Scientist: The target is a putative oxidoreductase: MKTSQNTVLITGGSAGIGFEIAKQLSAKNNHVIIIGRNQDRLDKAAAQLQNVTAIKADISNAEDVEALTAKVKKDFPQLNVVINNAGAASINDLLTTPNVFENAQTEMFTNYISVIRLNEKLLPVLQQQSEAAIVNVSSIVAFLPGKQTATYSATKAALHSYTISLRAALEDTKIKVFELMPPLVDTEFSAEIGGHNGIPASQVADEFVAGFETDNFEIRVGGTEPFYRLFLSNPDEALKALHQR

The starting binder is a nanobody: QVQLQESGGGLVQAGGSLRLSCAASERISSFPAMGWFRQGPGKEREFAAAISSSGRSTYYADSVKGRFTISRDNDKNTVYLQMNSLKPDDTAVYYCAAQGTVIIGDYDEEDDYQYWGQGTQVTVSS

Predicted starting complex, target first:
């Protein structure tokens, strides 16, 4: 996929992985639209970047998605890349944490259901472009689920499954479908699960751009790649190795 | 159900200090974040401060940054808000709140807090 002269929409673009991707793409002669729920965080993120438009929207809210997609069709008819990066997560001990059900509903709706809705609404715009992409940000936990993040891990497995089906469904179109699969990343969210031992979000963005340029449709960042290879050969050993870290 | 109970509110003179406490009915490490919101007379409820389950990440509204400090004590299942250099504009009902899930990057969004205390009144006299 070309890495310049795109119009790119990034959900969750005001922080973490989404911000670092926005930073690198905006520096490569792309117009980047960052989406987030918090206007102040969006404003601070946009002030650090060139060639960026910030739009406040909650992708889990149907009315916000209608307004967002209407604005995109009007103001950004050249939109050719959608990066589904926004997410929700909880730390659950399945034996003791109350309200795991409600946590799971929020996570599944944000990380999986909302991605389907946004892609469905934007697909007509992407189909008009000479070159287009959908990027879904999943995780190593899509195939090696975390003990503390069981419900979050399930959402990433669902997104992974959907992404495989989506890529197959769109293979005869001009729309390329990428999956970005980071390991543990040092972000505000991951601090609670040992994220200070994770890779920097800038490394995720670096490996994304490299894989995007070379049409690597399953971009397994850092440690995700060797764990994936181990998973293919011995899934029980891969799971034990991940849980011991 | 999760129960949050605030204490430590009261009357204080401008420039003074108060320490609010929020005791939880379960381990506070179970919440991705806990925080404090406040509602002044005739105003909408607004974010004041939040702390992550590890305590390594803290967040403050611009209006309280540098004057308020949020902290936690896991052994006592309690989150604290130390309020220094209090101003009459800090007069509000202060609510303790906890998230069951975090929307990545949104510690200051009221709608993302599922569990709420009943509130404690803080009054700052001139």
């Amino acid at each position: 996929m070309k890495t310049s002269q795109n119009t790119v929409l990034i959900t969750g673009g005001s922080a973490g992985i989404g911000f670092e991707i926005a930073k690198q793409l905006s520096a490569k002669n792309n117009h980047v639209i960052i989406i987030g729920r918090n206007q102040d965080r969006l404003d601070k993120a946009a002030a650090q970047l060139q060639n960026v438009t910030a739009i406040k929207a909650d992708i889990s809210n149907a009315e916000d998605v209608e307004a967002l997609t209407a604005k995109v069709k009007k103001d950004f008819p050249q939109l050719n890349v959608v990066i589904n990066n926004a997410g929700a997560a909880s730390i659950n001990d399945l034996l003791t944490t109350p309200n795991v059900f409600e946590n799971a509903q929020t996570e599944m709706f944000t990380n999986y259901i909302s991605v389907i809705r946004l892609n469905e609404k934007l697909l007509p715009v992407l189909q008009q472009q000479s070159e287009a992409a959908i990027v879904n940000v999943s995780s190593i936990v899509a195939f090696l689920p975390g003990k503390q993040t069981a419900t979050y891990s399930a959402t990433k497995a669902a997104l992974h499954s959907y992404t495989i089906s989506l890529r197959a469904a769109l293979e005869d179109t001009k729309i390329k479908v990428f999956e970005l699969m980071p390991p543990l990343v040092d972000t505000e969210f991951s601090a609670e699960i040992g994220g200070h031992n994770g890779i920097p979000a800038s490394q995720v963005a670096d490996e994304f751009v490299a894989g995007f340029e070379t049409d690597n449709f399953e971009i397994r960042v850092g440690g995700t790649e060797p764990f994936y290879r181990l998973f293919l050969s011995n899934p029980d050993e891969a799971l034990k190795a991940l849980h011991q870290r | 159900q999760v129960q949050l109970q605030e204490s430590g509110g009261g009357l204080v003179q401008a420039g003074g200090s108060l320490r609010l406490s929020c005791a939880a009915s379960e381990r506070i490490s179970s919440f991705p974040a806990m925080g404090w919101f406040r509602q002044g007379p005739g105003k909408e409820r607004e974010f004041a401060a939040a702390i992550s389950s590890s305590g390594r990440s803290t967040y403050y509204a611009d209006s309280v940054k540098g004057r308020f400090t949020i902290s936690r004590d896991n052994d006592k299942n309690t989150v604290y808000l130390q309020m220094n250099s209090l101003k009459p504009d800090d007069t509000a009902v202060y609510y303790c709140a906890a998230q069951g899930t975090v929307i990545i990057g949104d510690y200051d969004e009221e709608d993302d807090y599922q569990y709420w205390g009943q509130g404690t009144q803080v009054t700052v006299s001139s």

How does it sit on the target?

Colleague: The prediction finds no reliable placement for it. All structures and outcomes here come from computation, not experiment. Residues are numbered sequentially along each chain, not by an antibody scheme.

Scientist: The first candidate has I104V, Y107F and D108Y in CDR3. Where does it land relative to the start?

Colleague: Below it, by prediction. The mutations trim a side chain, remove a hydroxyl and replace an acid with a ring. The placement stays uncertain, so contacts cannot explain the drop.

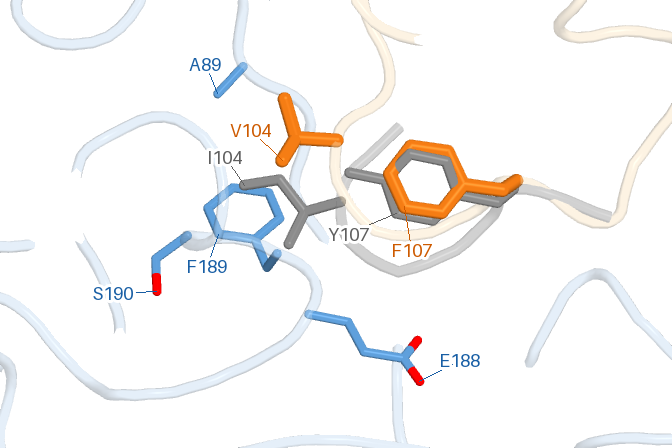
I104V and Y107F near target Ala89, Glu188, Phe189 and Ser190, with the old binder laid onto the new pose, old side chains gray, new ones orange and target residues blue. Dashes in these pictures mark polar contacts in a single prediction; the description keeps to bonds found in a majority of the models.

Scientist: With S52G in CDR2, plus G105A and Y107F in CDR3, is it predicted to bind less well than the start?

Colleague: Yes, less well. Two hydroxyls go and a methyl arrives, but there is still no trustworthy pose to interpret.

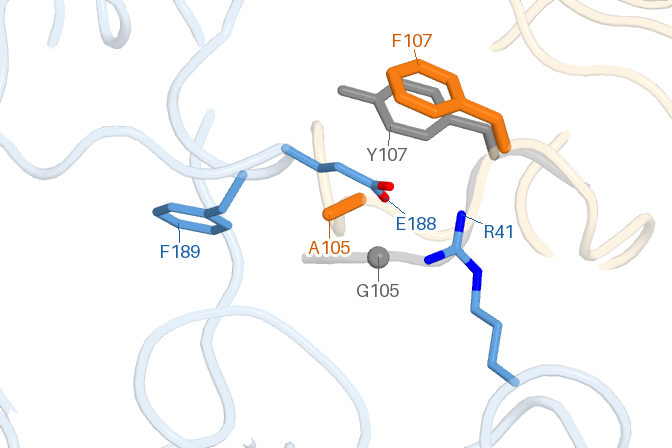
G105A and Y107F with target Arg41, Glu188 and Phe189.

Scientist: Do E26I, S54I and D106G, one in each CDR, weaken or strengthen the modelled grip?

Colleague: They weaken it. Shedding two acids and adding hydrophobic bulk leaves the binder unsettled, so we keep the start.

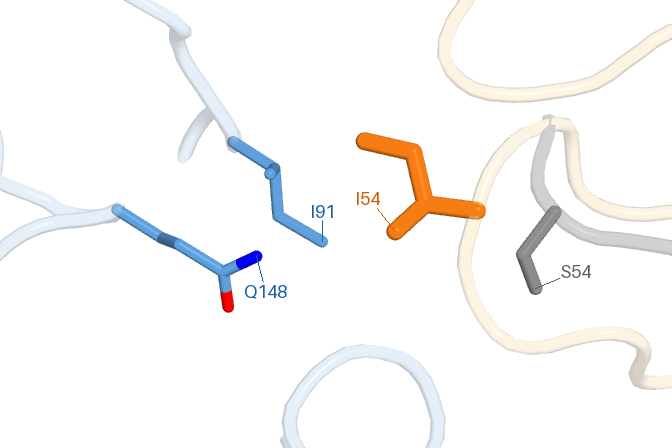
S54I with target Ile91 and Gln148, the old binder laid onto the new pose.

Scientist: After G100S and T101V in CDR3, does it bind more or less avidly?

Colleague: More avidly, the prediction suggests, and a definite pose emerges. The binder's Ser100 hydrogen-bonds to target Asn103, while Val101 rests against target Asn103 and Thr106. Serine supplies a hydroxyl that glycine lacked, and valine is a nonpolar near-copy of threonine. Either could matter, and both carry forward.

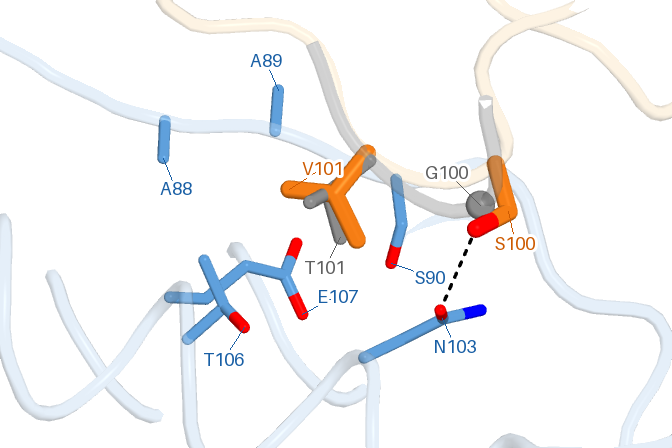
G100S and T101V with target Ala88, Ala89, Ser90, Asn103, Thr106 and Glu107.

Scientist: Where do A33L in CDR1, with I103Q and I104Q in CDR3, land against the best design so far?

Colleague: Above it, as computed. The binder's Leu33 reaches target Glu192, where alanine made no steady contact. Gln103 keeps isoleucine's packing against target Arg37 and Ala88 and adds a hydrogen bond to Arg37. Gln104 gives up a backbone bond to target Gly87 and nearby packing, but bonds to Asn85. Amides may suit this polar patch, although contacts shift elsewhere too, including a lost salt bridge to target Lys44. All three stay.

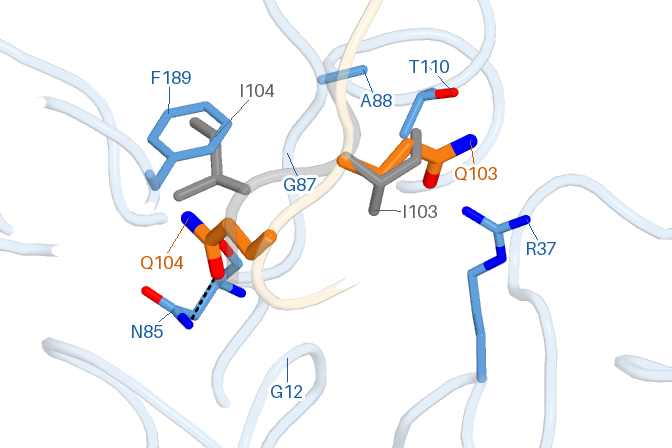
I103Q and I104Q with target Gly12, Arg37, Asn85, Gly87, Ala88, Thr110 and Phe189.

Scientist: With S54D, G105D and E109L, is predicted binding poorer than in the best design so far?

Colleague: No, about the same. The binder's Asp54 trades a faint touch on target Ala191 for a hydrogen bond to His196, and Asp105 adds one to target Ser14. Leu109 lies against target Arg37 instead of bonding to Asn38. However, the binder loses Gln103's bond to Arg37 and Asp106's salt bridge to Arg41. Gains and losses may cancel, and none is kept.

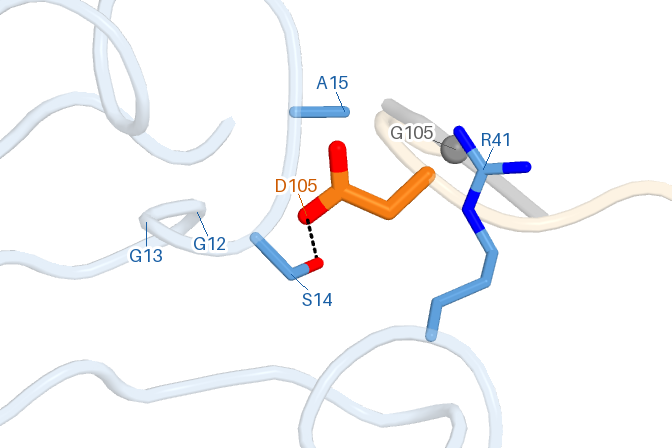
G105D with target Gly12, Gly13, Ser14, Ala15 and Arg41.

Scientist: Do Q103I, Q104P and D106S weaken or strengthen the grip?

Colleague: They weaken it greatly, in the prediction. The binder's Ile103 retains target Ala88 but loses Arg37. Pro104 only brushes target Gly87, with no bond to Asn85. Ser106 grazes target Arg37, where aspartate formed salt bridges with both Arg37 and Arg41. Losing these polar links together probably costs too much, so the candidate is dropped.

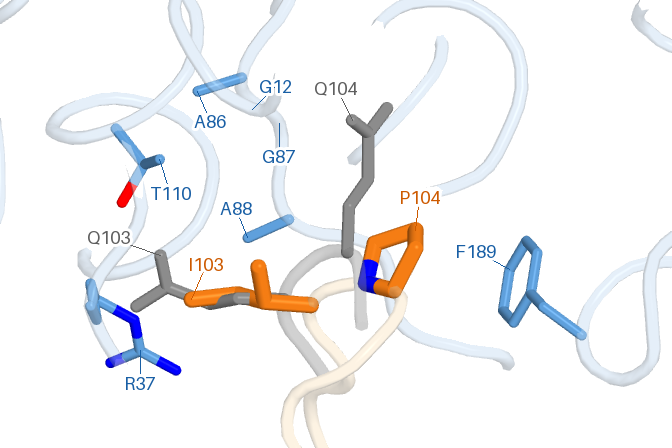
Q103I and Q104P with target Gly12, Arg37, Ala86, Gly87, Ala88, Thr110 and Phe189.

Scientist: After V102Y, G105Q and D112Y, is binding more or less avid?

Colleague: Less avid, as modelled. The binder's Tyr102 keeps its backbone bond to target Ala89 and gains contacts with Glu188 and Phe189, and Gln105 also reaches Glu188. But Tyr112 merely leans on target Arg37, replacing a salt bridge, while the binder's Leu33 and Tyr59 lose their links to target Glu192. The added bulk may displace neighbouring loops. These are not kept.

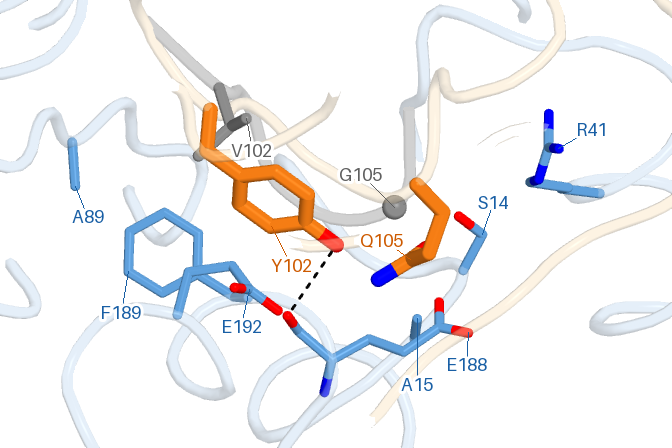
V102Y and G105Q with target Ser14, Ala15, Arg41, Ala89, Glu188, Phe189 and Glu192.

Scientist: Where does the candidate with G105D, D106S and Q114K land?

Colleague: Above the best design so far, by prediction, so it takes over. Glycine offered only a backbone bond to target Arg41. The binder's Asp105 adds a salt bridge there and a bond to Ser14, though it sits near the like-charged Glu188. Ser106 exchanges aspartate's salt bridges for a hydrogen bond to target Arg37, and Lys114 newly skims target Glu102. Moving the acid one position along may explain why D106S is tolerated here.

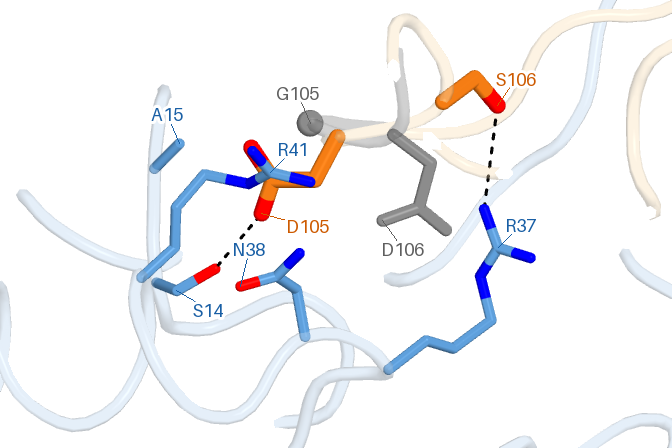
G105D and D106S with target Ser14, Ala15, Arg37, Asn38 and Arg41.

Scientist: With S54D, E109L and D112N, is it expected to bind less well?

Colleague: No, better, and all three carry forward. The binder's Asp54 again reaches target His196. Leu109 gives up a bond to target Asn38 and a salt bridge to Arg41, and lies against Arg37 and Asn38. Asn112 holds Arg37 by a hydrogen bond instead of a salt bridge. Asp105 gains a backbone bond to Asn38, while some contacts with target Glu192 go. No single cause stands out, and S54D and E109L brought no net gain in their earlier combination, so context seems to matter.

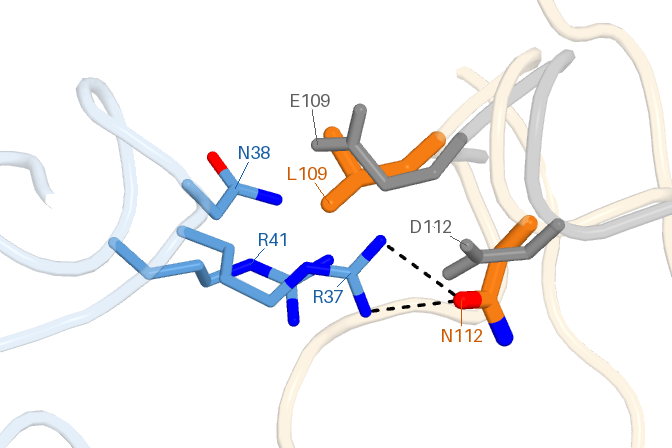
E109L and D112N with target Arg37, Asn38 and Arg41.

Scientist: Do the reversions D105G and L109E weaken or strengthen the grip?

Colleague: They weaken it, the model suggests. The binder's Glu109 gains a salt bridge to target Arg37 in place of leucine's packing. Gly105 makes just a backbone bond to target Arg41, losing the salt bridge and the bonds to Ser14 and Asn38. Where the acid sits seems important, although the two mutations are not separated. Asp105 and Leu109 stay.

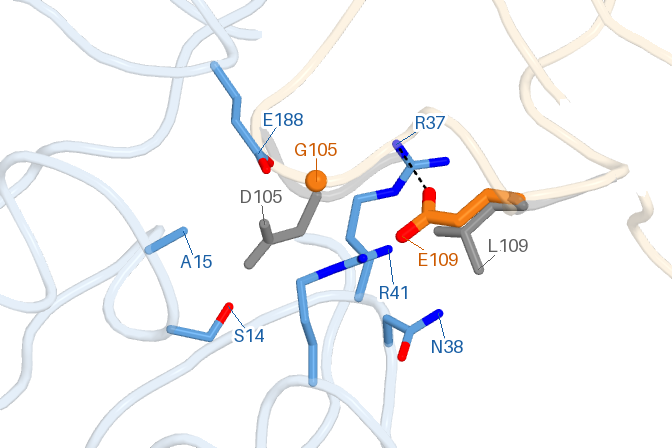
D105G and L109E with target Ser14, Ala15, Arg37, Asn38, Arg41 and Glu188.

Scientist: After Y59H in CDR2 and V101L in CDR3, more or less avid?

Colleague: Far less avid, by prediction. The binder's His59 still meets target Glu188 but loses tyrosine's packing and hydrogen bond with Glu192. Leu101 keeps target Asn103 and Thr106, yet shifts from Ala88 and Ala89 to Ser90. Histidine may be too short and leucine too long. Neither is kept.

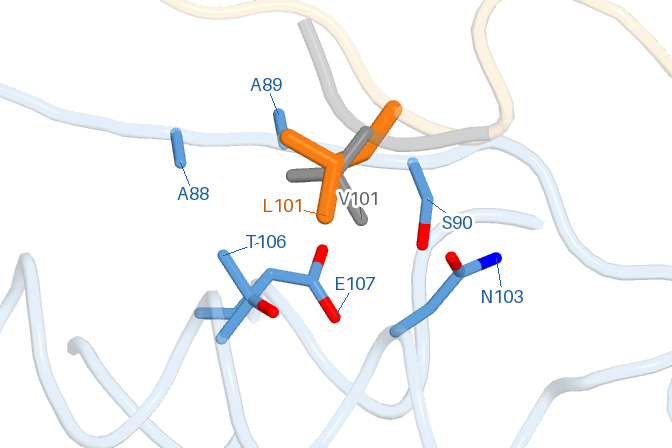
V101L with target Ala88, Ala89, Ser90, Asn103, Thr106 and Glu107.

Scientist: Where do S29A and S30P in CDR1, with Y115F in CDR3, land?

Colleague: Far below the best design so far, as computed. The binder's Ala29 loses a light touch on target Ile91, and Pro30 loses one on Pro98. Phe115 still meets target Asn99 but lacks the hydroxyl to bond with it, and the binder's Pro32 slips off Ile91. These modest changes only partly explain so large a drop, though proline may reshape the loop. The candidate is set aside.

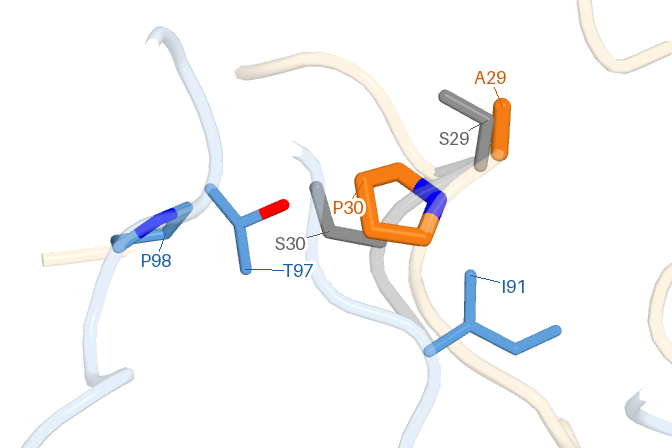
S29A and S30P with target Ile91, Thr97 and Pro98.

Scientist: With R56H and Y59W in CDR2, plus V101L, is it predicted to bind less well?

Colleague: Yes, much less well. The binder's His56 touches target His196, as arginine did. Trp59 leaves target Glu188 and Glu192 for Ala191, and Leu101 again abandons Ala88 and Ala89. Both candidates with Leu101 also replace Tyr59, so the blame cannot be divided.

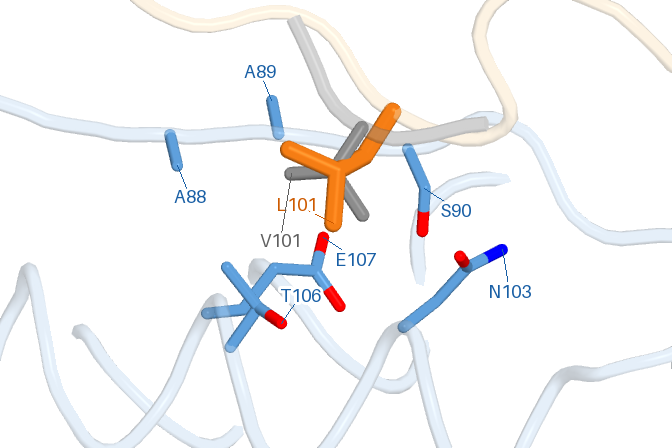
V101L amid target Ala88, Ala89, Ser90, Asn103, Thr106 and Glu107.

Scientist: Which design is best overall?

Colleague: The one completed by S54D, E109L and D112N. It also carries A33L, G100S, T101V, I103Q, I104Q, G105D, D106S and Q114K. Its predicted binding is far better than the start's, and its modelled interface is confident.

Its sequence is: QVQLQESGGGLVQAGGSLRLSCAASERISSFPLMGWFRQGPGKEREFAAAISSDGRSTYYADSVKGRFTISRDNDKNTVYLQMNSLKPDDTAVYYCAAQSVVQQDSYDLEDNYKYWGQGTQVTVSS

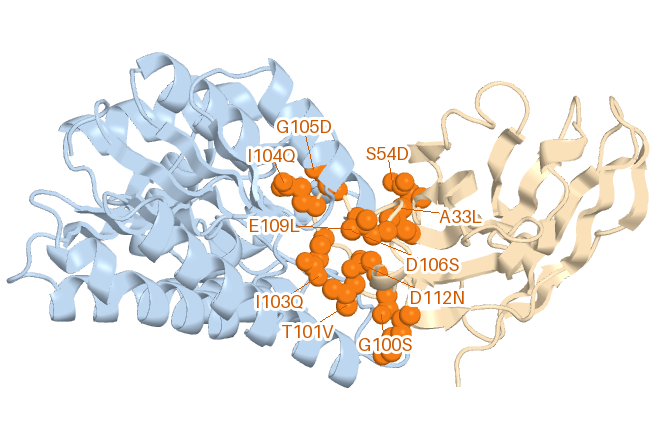
The final complex, with the target pale blue, the binder pale orange and side chains that differ from the start as orange spheres.

Scientist: What does this target want from a binder?

Colleague: The predictions favor a CDR3 that combines compact packing with well-placed polar groups. The binder's Ser100 bonds to target Asn103, Val101 fits against Ala88, Ala89, Asn103 and Thr106, and Val102 pairs its backbone with Ala89. At the target's basic patch, they favor an acid at binder position 105 for Arg41 and Ser14, amides at 103 and 112 for Arg37, and leucine at 109 alongside. The binder's Tyr107 and Asp108 add bonds to target Arg41 and Asn38.

Around that core, the binder's Tyr59 and Leu33 hold target Glu192, Asp54 meets His196, Pro32 meets Ile91, Lys114 pairs with Glu102, and Tyr115 bonds to Asn99.

The predictions disfavor combinations that enlarge binder residues 101 or 102, remove the hydroxyl of Tyr59 or Tyr115, put proline at 30 or 104, or strip the acid from both 105 and 106. Every mutation came with others, so these preferences remain inferences.